# Designing a minibinder for an Actinomycetes cyclase/dehydrase

The target is a cyclase/dehydrase from Actinomycetes, possibly one domain of a larger protein. Its site combines a strand-and-loop region with a helical stretch, both rich in aromatic side chains. The binder has 67 residues and three helices.

Target sequence: MPTRVLVNTFHVAADPKEVFDHLATPESYVGLSPLVVAVRDVDRSDPDVVRYTSIERFAFGPFRYDNPIAVTLRTDGLAVYGEVRSPGRVRMRYRFDLSPEDGGTRVEDRLELTAPWFLTRFAAGQARRVQLARAGILAERLAVRTG

Starting binder: MSKRERARDALETLEDFFDSFGDDDPNVKIILKLIDELFDFADNEDNEDELEELLQFALEFVKKIQN

Initially, binder F17, F18 and F21 pack against the target's F60, P62 and F63, while binder helices 2 and 3 cover the target's F118, L119 and F122. All structures and binding outcomes here come from computation, not experiment. Each step mutates the running best, initially the starting binder, and is compared with it.

## Step 1: D25N+E37D

Would D25N+E37D hurt the binder's grip on the target?

Prediction: Yes, it would weaken binding greatly. Binder loop residue D25 hydrogen-bonds to the target's G61 backbone, whereas N25 only grazes that region. Position 37, in helix 2, has no steady partner either way, and binder L34 loses target L119. Neither mutation can be blamed individually.

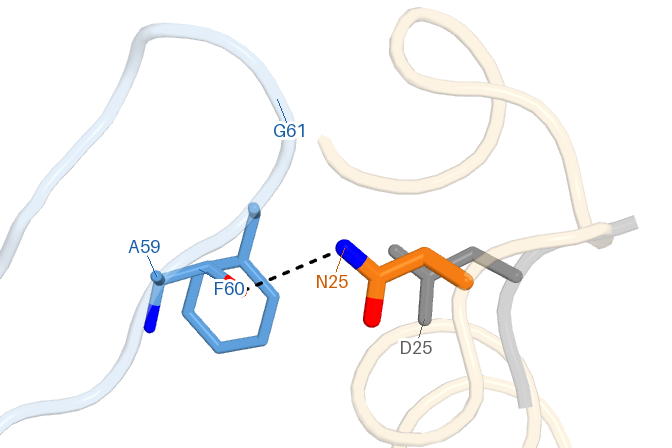
D25N near target A59, F60 and G61, with the old side chain gray, the new one orange and target residues blue. Only one of the repeated predictions is pictured each time, with dashes for its possible hydrogen bonds; the description keeps to bonds found in a majority of the models.

## Step 2: N27S+E37D+F41A

Would you keep or drop N27S+E37D+F41A, all in helix 2?

Prediction: Keep it; binding improves. Serine 27 retains the hydrogen bond to the target's A59 backbone and packs on F58 and A59 instead of F60. Binder D37 packs on target F122 and, like binder D40, now forms a salt bridge with target R121. A41 touches target W117 as well as F118. Shedding bulk may let the acids reach the arginine, though the credit is shared. This becomes the running best.

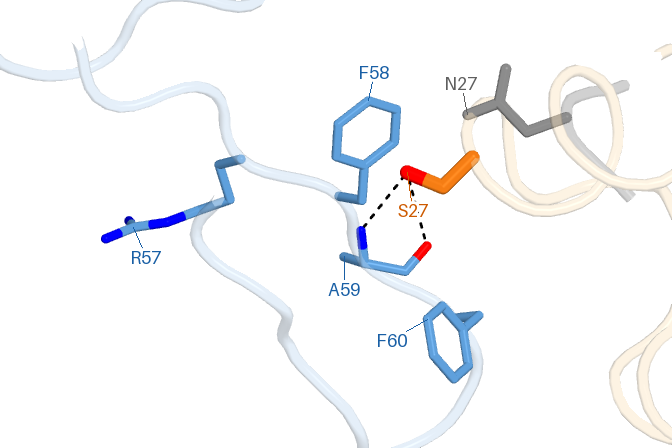
N27S beside target F58, A59 and F60.

## Step 3: E53A+L54M

Does E53A+L54M hold onto the target as well as before?

Prediction: No, it holds on far less well. In helix 3, alanine cannot make E53's salt bridge with target R89, and methionine keeps target F118 but loses L54's contact with W117. The flexible methionine may fit these rings less snugly than branched leucine.

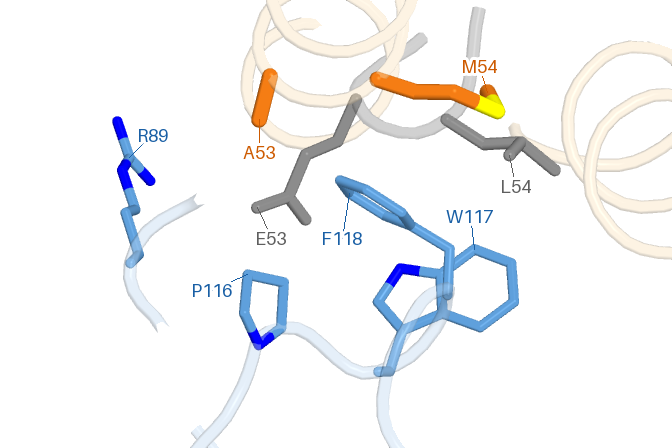
E53A+L54M beside target R89, W117 and F118.

## Step 4: L14A+E50R

Is L14A+E50R likely to gain or lose affinity?

Prediction: It is likely to gain affinity. Position 50, in helix 3, still packs on target W117 and now hydrogen-bonds to it through the binder's backbone. Position 14, in helix 1, makes no steady target contact, so any effect is presumably indirect. Binder I30 gains target L35, while E53's salt bridge with target R89 proves dispensable. Both mutations join the running best.

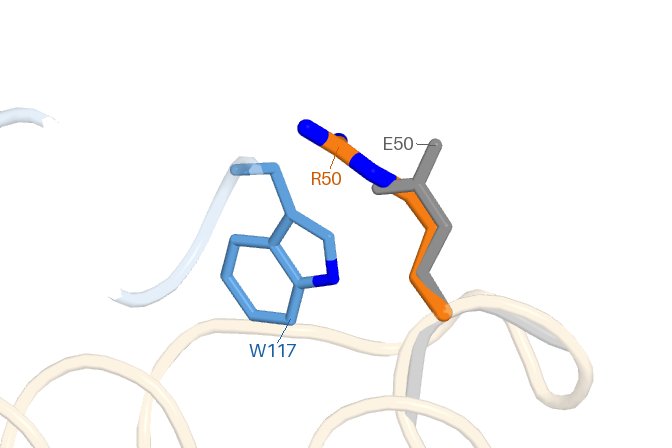
E50R beside target W117.

## Step 5: V28A+R50K

Would V28A+R50K loosen the binder's grip?

Prediction: Yes, it would weaken binding. Lysine preserves both of R50's interactions with target W117, and position 28, in helix 2, only brushes target F60 before and after. Elsewhere, binder F17 loses target F60 and I30 loses target L35, suggesting a shift in packing.

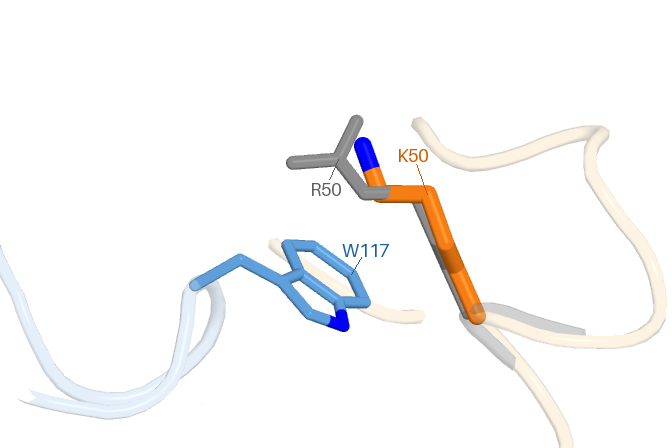
R50K beside target W117.

## Step 6: S27F+D40E

Should S27F+D40E be kept or dropped?

Prediction: Drop it; binding suffers. E40 maintains the salt bridge with target R121. Phenylalanine 27 reaches target L35 but cannot make serine's hydrogen bond to the A59 backbone. Binder I30, I31 and D37 also lose packing, so the ring may crowd a spot suited to a small polar group.

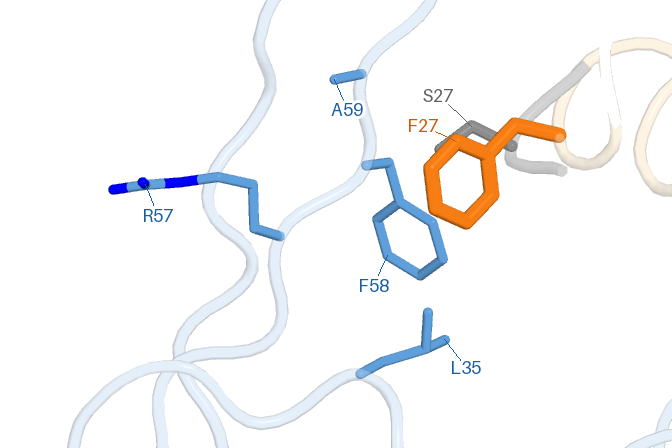
S27F beside target L35, F58 and A59.

## Step 7: S27A+E53K

Does S27A+E53K still hold on as well?

Prediction: No, it holds on far less well. No reliable pose emerges, so the new contacts are unknown. Alanine lacks the hydroxyl that could bond to target A59, and lysine puts a positive charge near target R89, a plausible source of repulsion.

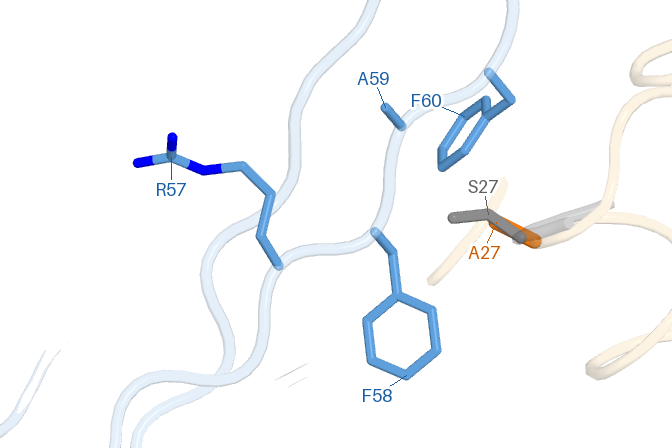
S27A laid onto the earlier design's pose, beside target F58, A59 and F60.

## Step 8: S27A+V28F+L38I

Is affinity likely to rise or fall with S27A+V28F+L38I?

Prediction: It is likely to fall. A27 touches target F60 but gives up the A59 hydrogen bond, and F28 finds no steady partner. I38, in helix 2, adds target L119 to leucine's F118 contact, while binder I31 loses target F60. The extra hydrophobic contact apparently cannot offset the losses.

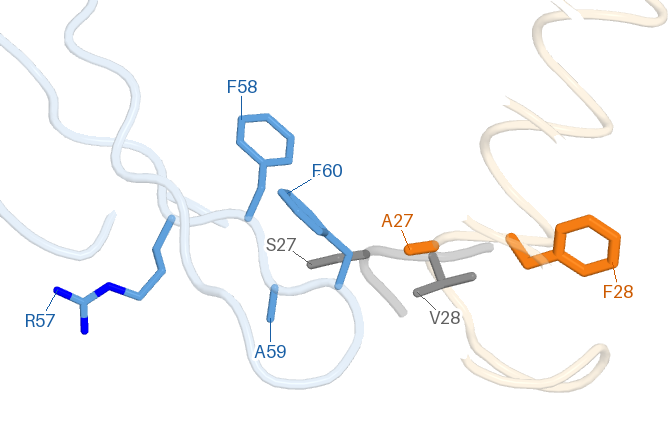
S27A+V28F near target F58, A59 and F60.

## Step 9: R50K

Would R50K alone hurt the binder's grip?

Prediction: No, binding should hold steady. Lysine keeps the charge, the packing and the backbone hydrogen bond to target W117. This points to V28A as the problem in step 5, although valine's light target contact does little to explain why. R50 stays.

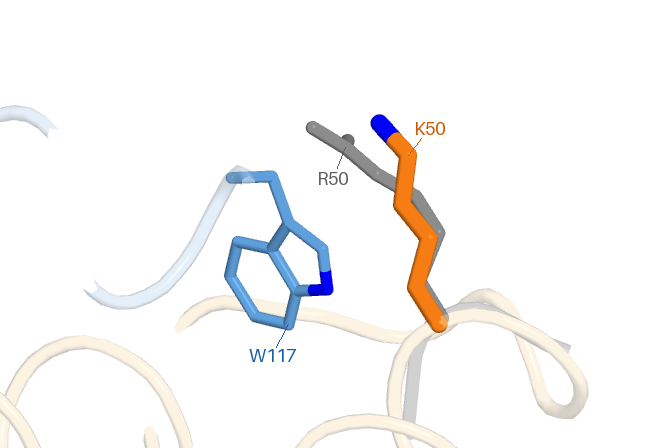
R50K next to target W117.

## Step 10: L34F+E45P+L54F

Would you keep L34F+E45P+L54F?

Prediction: Drop it; binding suffers badly. F34, in helix 2, adds target L119 to leucine's F122 contact, and F54 still packs on target W117 and F118. Proline at loop position 45 loses glutamate's contact with W117, and binder A41 loses F118. Bulkier rings or a stiffer loop may disturb the fit.

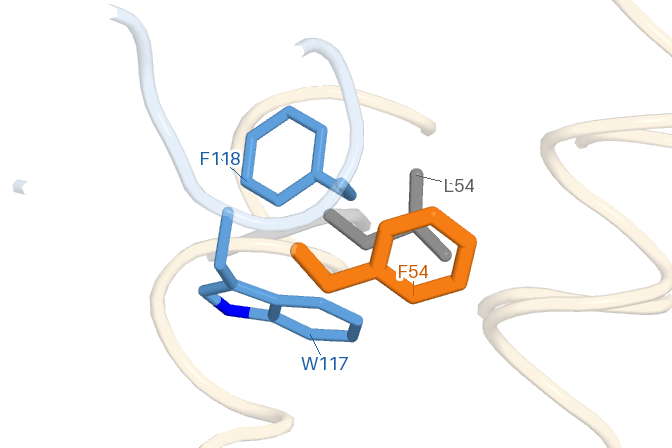
L54F beside target W117 and F118.

## Step 11: L34G+E45Y

Does L34G+E45Y hold the target as firmly?

Prediction: No, it holds on much less well. Tyrosine 45 preserves packing on target W117, but glycine 34 scarcely reaches target F122. Glycine removes leucine's hydrophobic surface and tends to destabilize helices, making it the likelier cause.

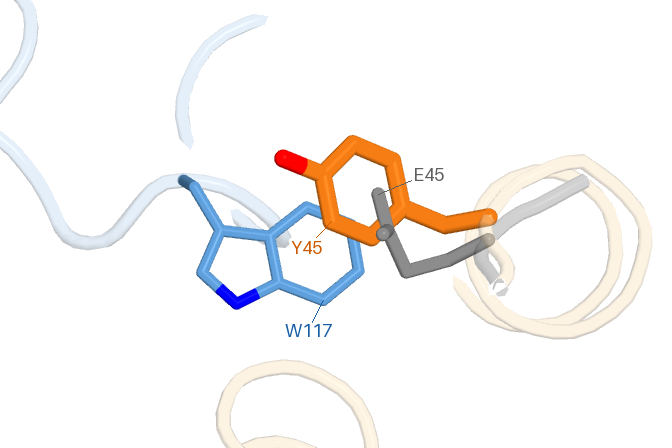
E45Y beside target W117.

## Step 12: E53F+L54F

Is E53F+L54F likely to gain or lose affinity?

Prediction: It is likely to lose a great deal. Both original residues pack on target F118, with L54 also touching W117. The variant has no dependable pose, so crowding by two adjacent rings is only a possible explanation.

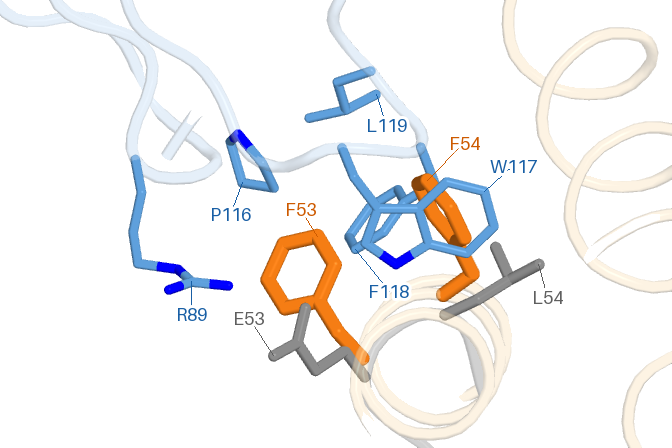
E53F+L54F laid onto the earlier design's pose, near target R89, W117 and F118.

## Step 13: S27D+D37E+R50E

Would S27D+D37E+R50E weaken the binder's hold?

Prediction: Yes, it would weaken binding sharply. D27 keeps the hydrogen bond to target A59 but loses packing on it. The longer E37 still touches target F122 yet misses the R121 salt bridge. E50 adds a hydrogen bond to target W117. The lost bridge and extra negative charge may outweigh that addition.

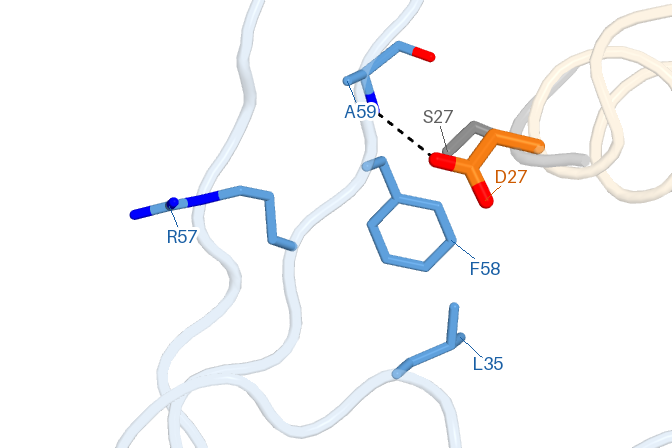
S27D beside target F58 and A59.

## Step 14: D25E+I31V+A41K

Is D25E+I31V+A41K one to keep or drop?

Prediction: Drop it; binding suffers severely, and no pose can be trusted. Glutamate lengthens a side chain that skims target A59 and F60, while valine shortens one that packs on F60. Lysine puts a long, charged chain where alanine meets target W117 and F118. Any of these could spoil the fit.

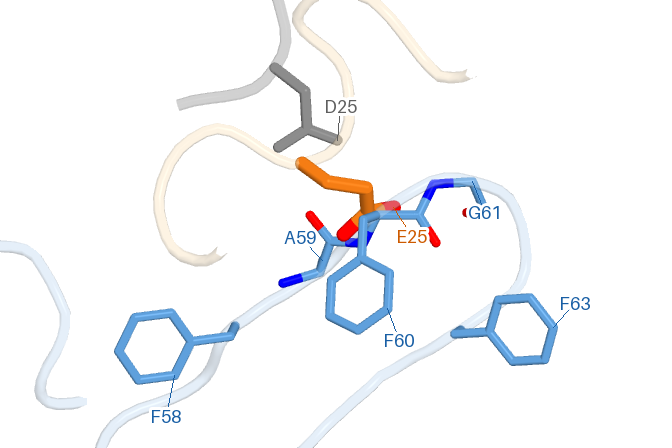
D25E laid onto the earlier design's pose, near target A59, F60 and G61.

## Step 15: I31M

Does I31M hold on as well as before?

Prediction: Yes, about as well. Methionine, in helix 2, retains target F60 and adds F58, while binder F17 loses target F60 and I30 loses target L35. One hydrophobic arrangement seems to substitute for another. I31 stays.

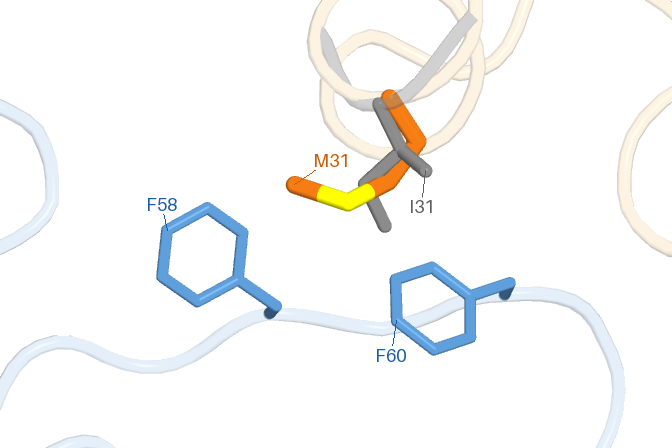
I31M beside target F58 and F60.

## Step 16: S27L+E45R+L54Q

Is S27L+E45R+L54Q likely to raise or lower affinity?

Prediction: It is likely to lower affinity greatly. With no credible pose, only chemistry offers clues. Leucine 27 cannot make serine's hydrogen bond to target A59, arginine 45 reverses a charge beside target W117, and glutamine 54 puts a polar group against W117 and F118.

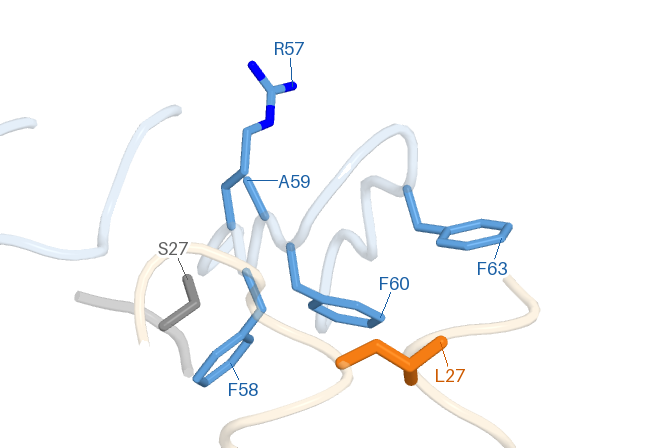
S27L laid onto the earlier design's pose, beside target F58, A59 and F60.

## Step 17: D25N

Would D25N alone hurt the binder's grip?

Prediction: No, it would improve it. D25 now only skims target A59 and F60, whereas asparagine hydrogen-bonds to the A59 backbone, plausibly because its amide can donate a bond. In step 1, the same mutation replaced an aspartate bonded to target G61 and made no bond itself, so context appears to matter. D25N joins the running best.

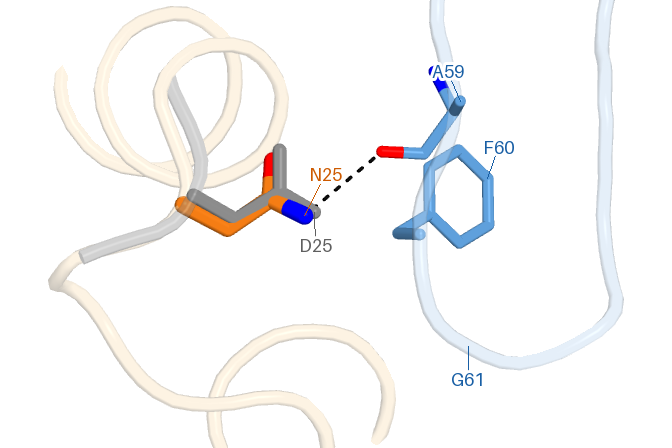
D25N beside target A59, F60 and G61.

## Step 18: R50A

Would you keep or drop R50A?

Prediction: Either way; binding barely shifts. Alanine still packs on target W117, and the hydrogen bond survives because it uses the binder's backbone. Arginine's charge and length thus seem unnecessary, and the gain in step 4 may reflect removing glutamate, L14A, or both. R50 stays.

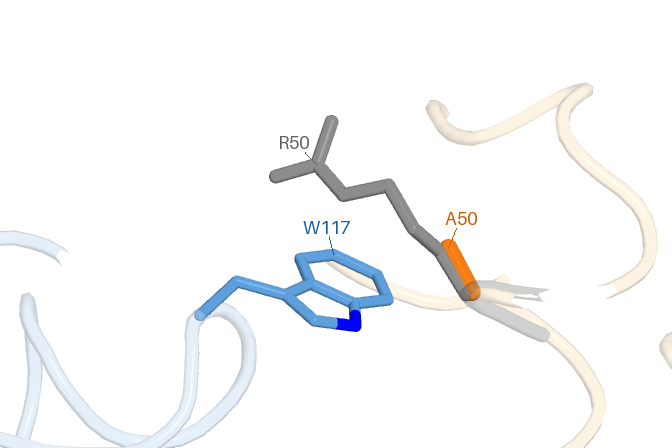
R50A beside target W117.

## The overall best

The best design comes from step 17 and carries L14A+D25N+N27S+E37D+F41A+E50R. It is predicted to bind far better than the starting binder, with a confidently modelled interface.

Final binder: MSKRERARDALETAEDFFDSFGDDNPSVKIILKLIDDLFDAADNEDNEDRLEELLQFALEFVKKIQN

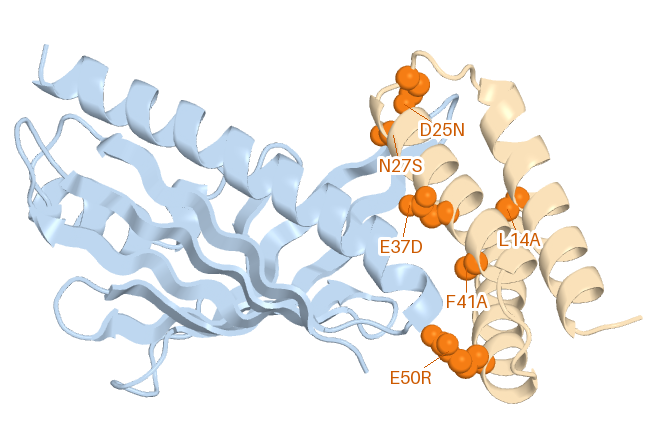
The whole final complex, with the target pale blue, the binder pale orange and side chains that differ from the start as orange spheres.

## What this target wants

Along the target's F58 to F63 stretch, the predictions favor hydrophobic packing from binder F17, F18, F21, I30 and I31, with methionine also tolerated at 31. They favor neutral polar side chains at 25 and 27, where asparagine and serine both hydrogen-bond to the target's A59 backbone. Valine seems worth retaining at 28.

Against the target's W117, F118, L119 and F122, the favored binder surface combines leucines at 34, 38 and 54, a small alanine at 41, and F57. Binder D37 and D40 pair with target R121, with the shorter acid apparently better placed at 37. E45 and E53 add packing, while position 50 accepts arginine, lysine or alanine.

The predictions discourage replacing binder S27, L34, E53 or L54, and putting lysine at 41, though each was tested only alongside other mutations. Added aromatic bulk never comes with a predicted gain: this already aromatic site appears to prefer a close fit, anchored by well-placed hydrogen bonds and salt bridges.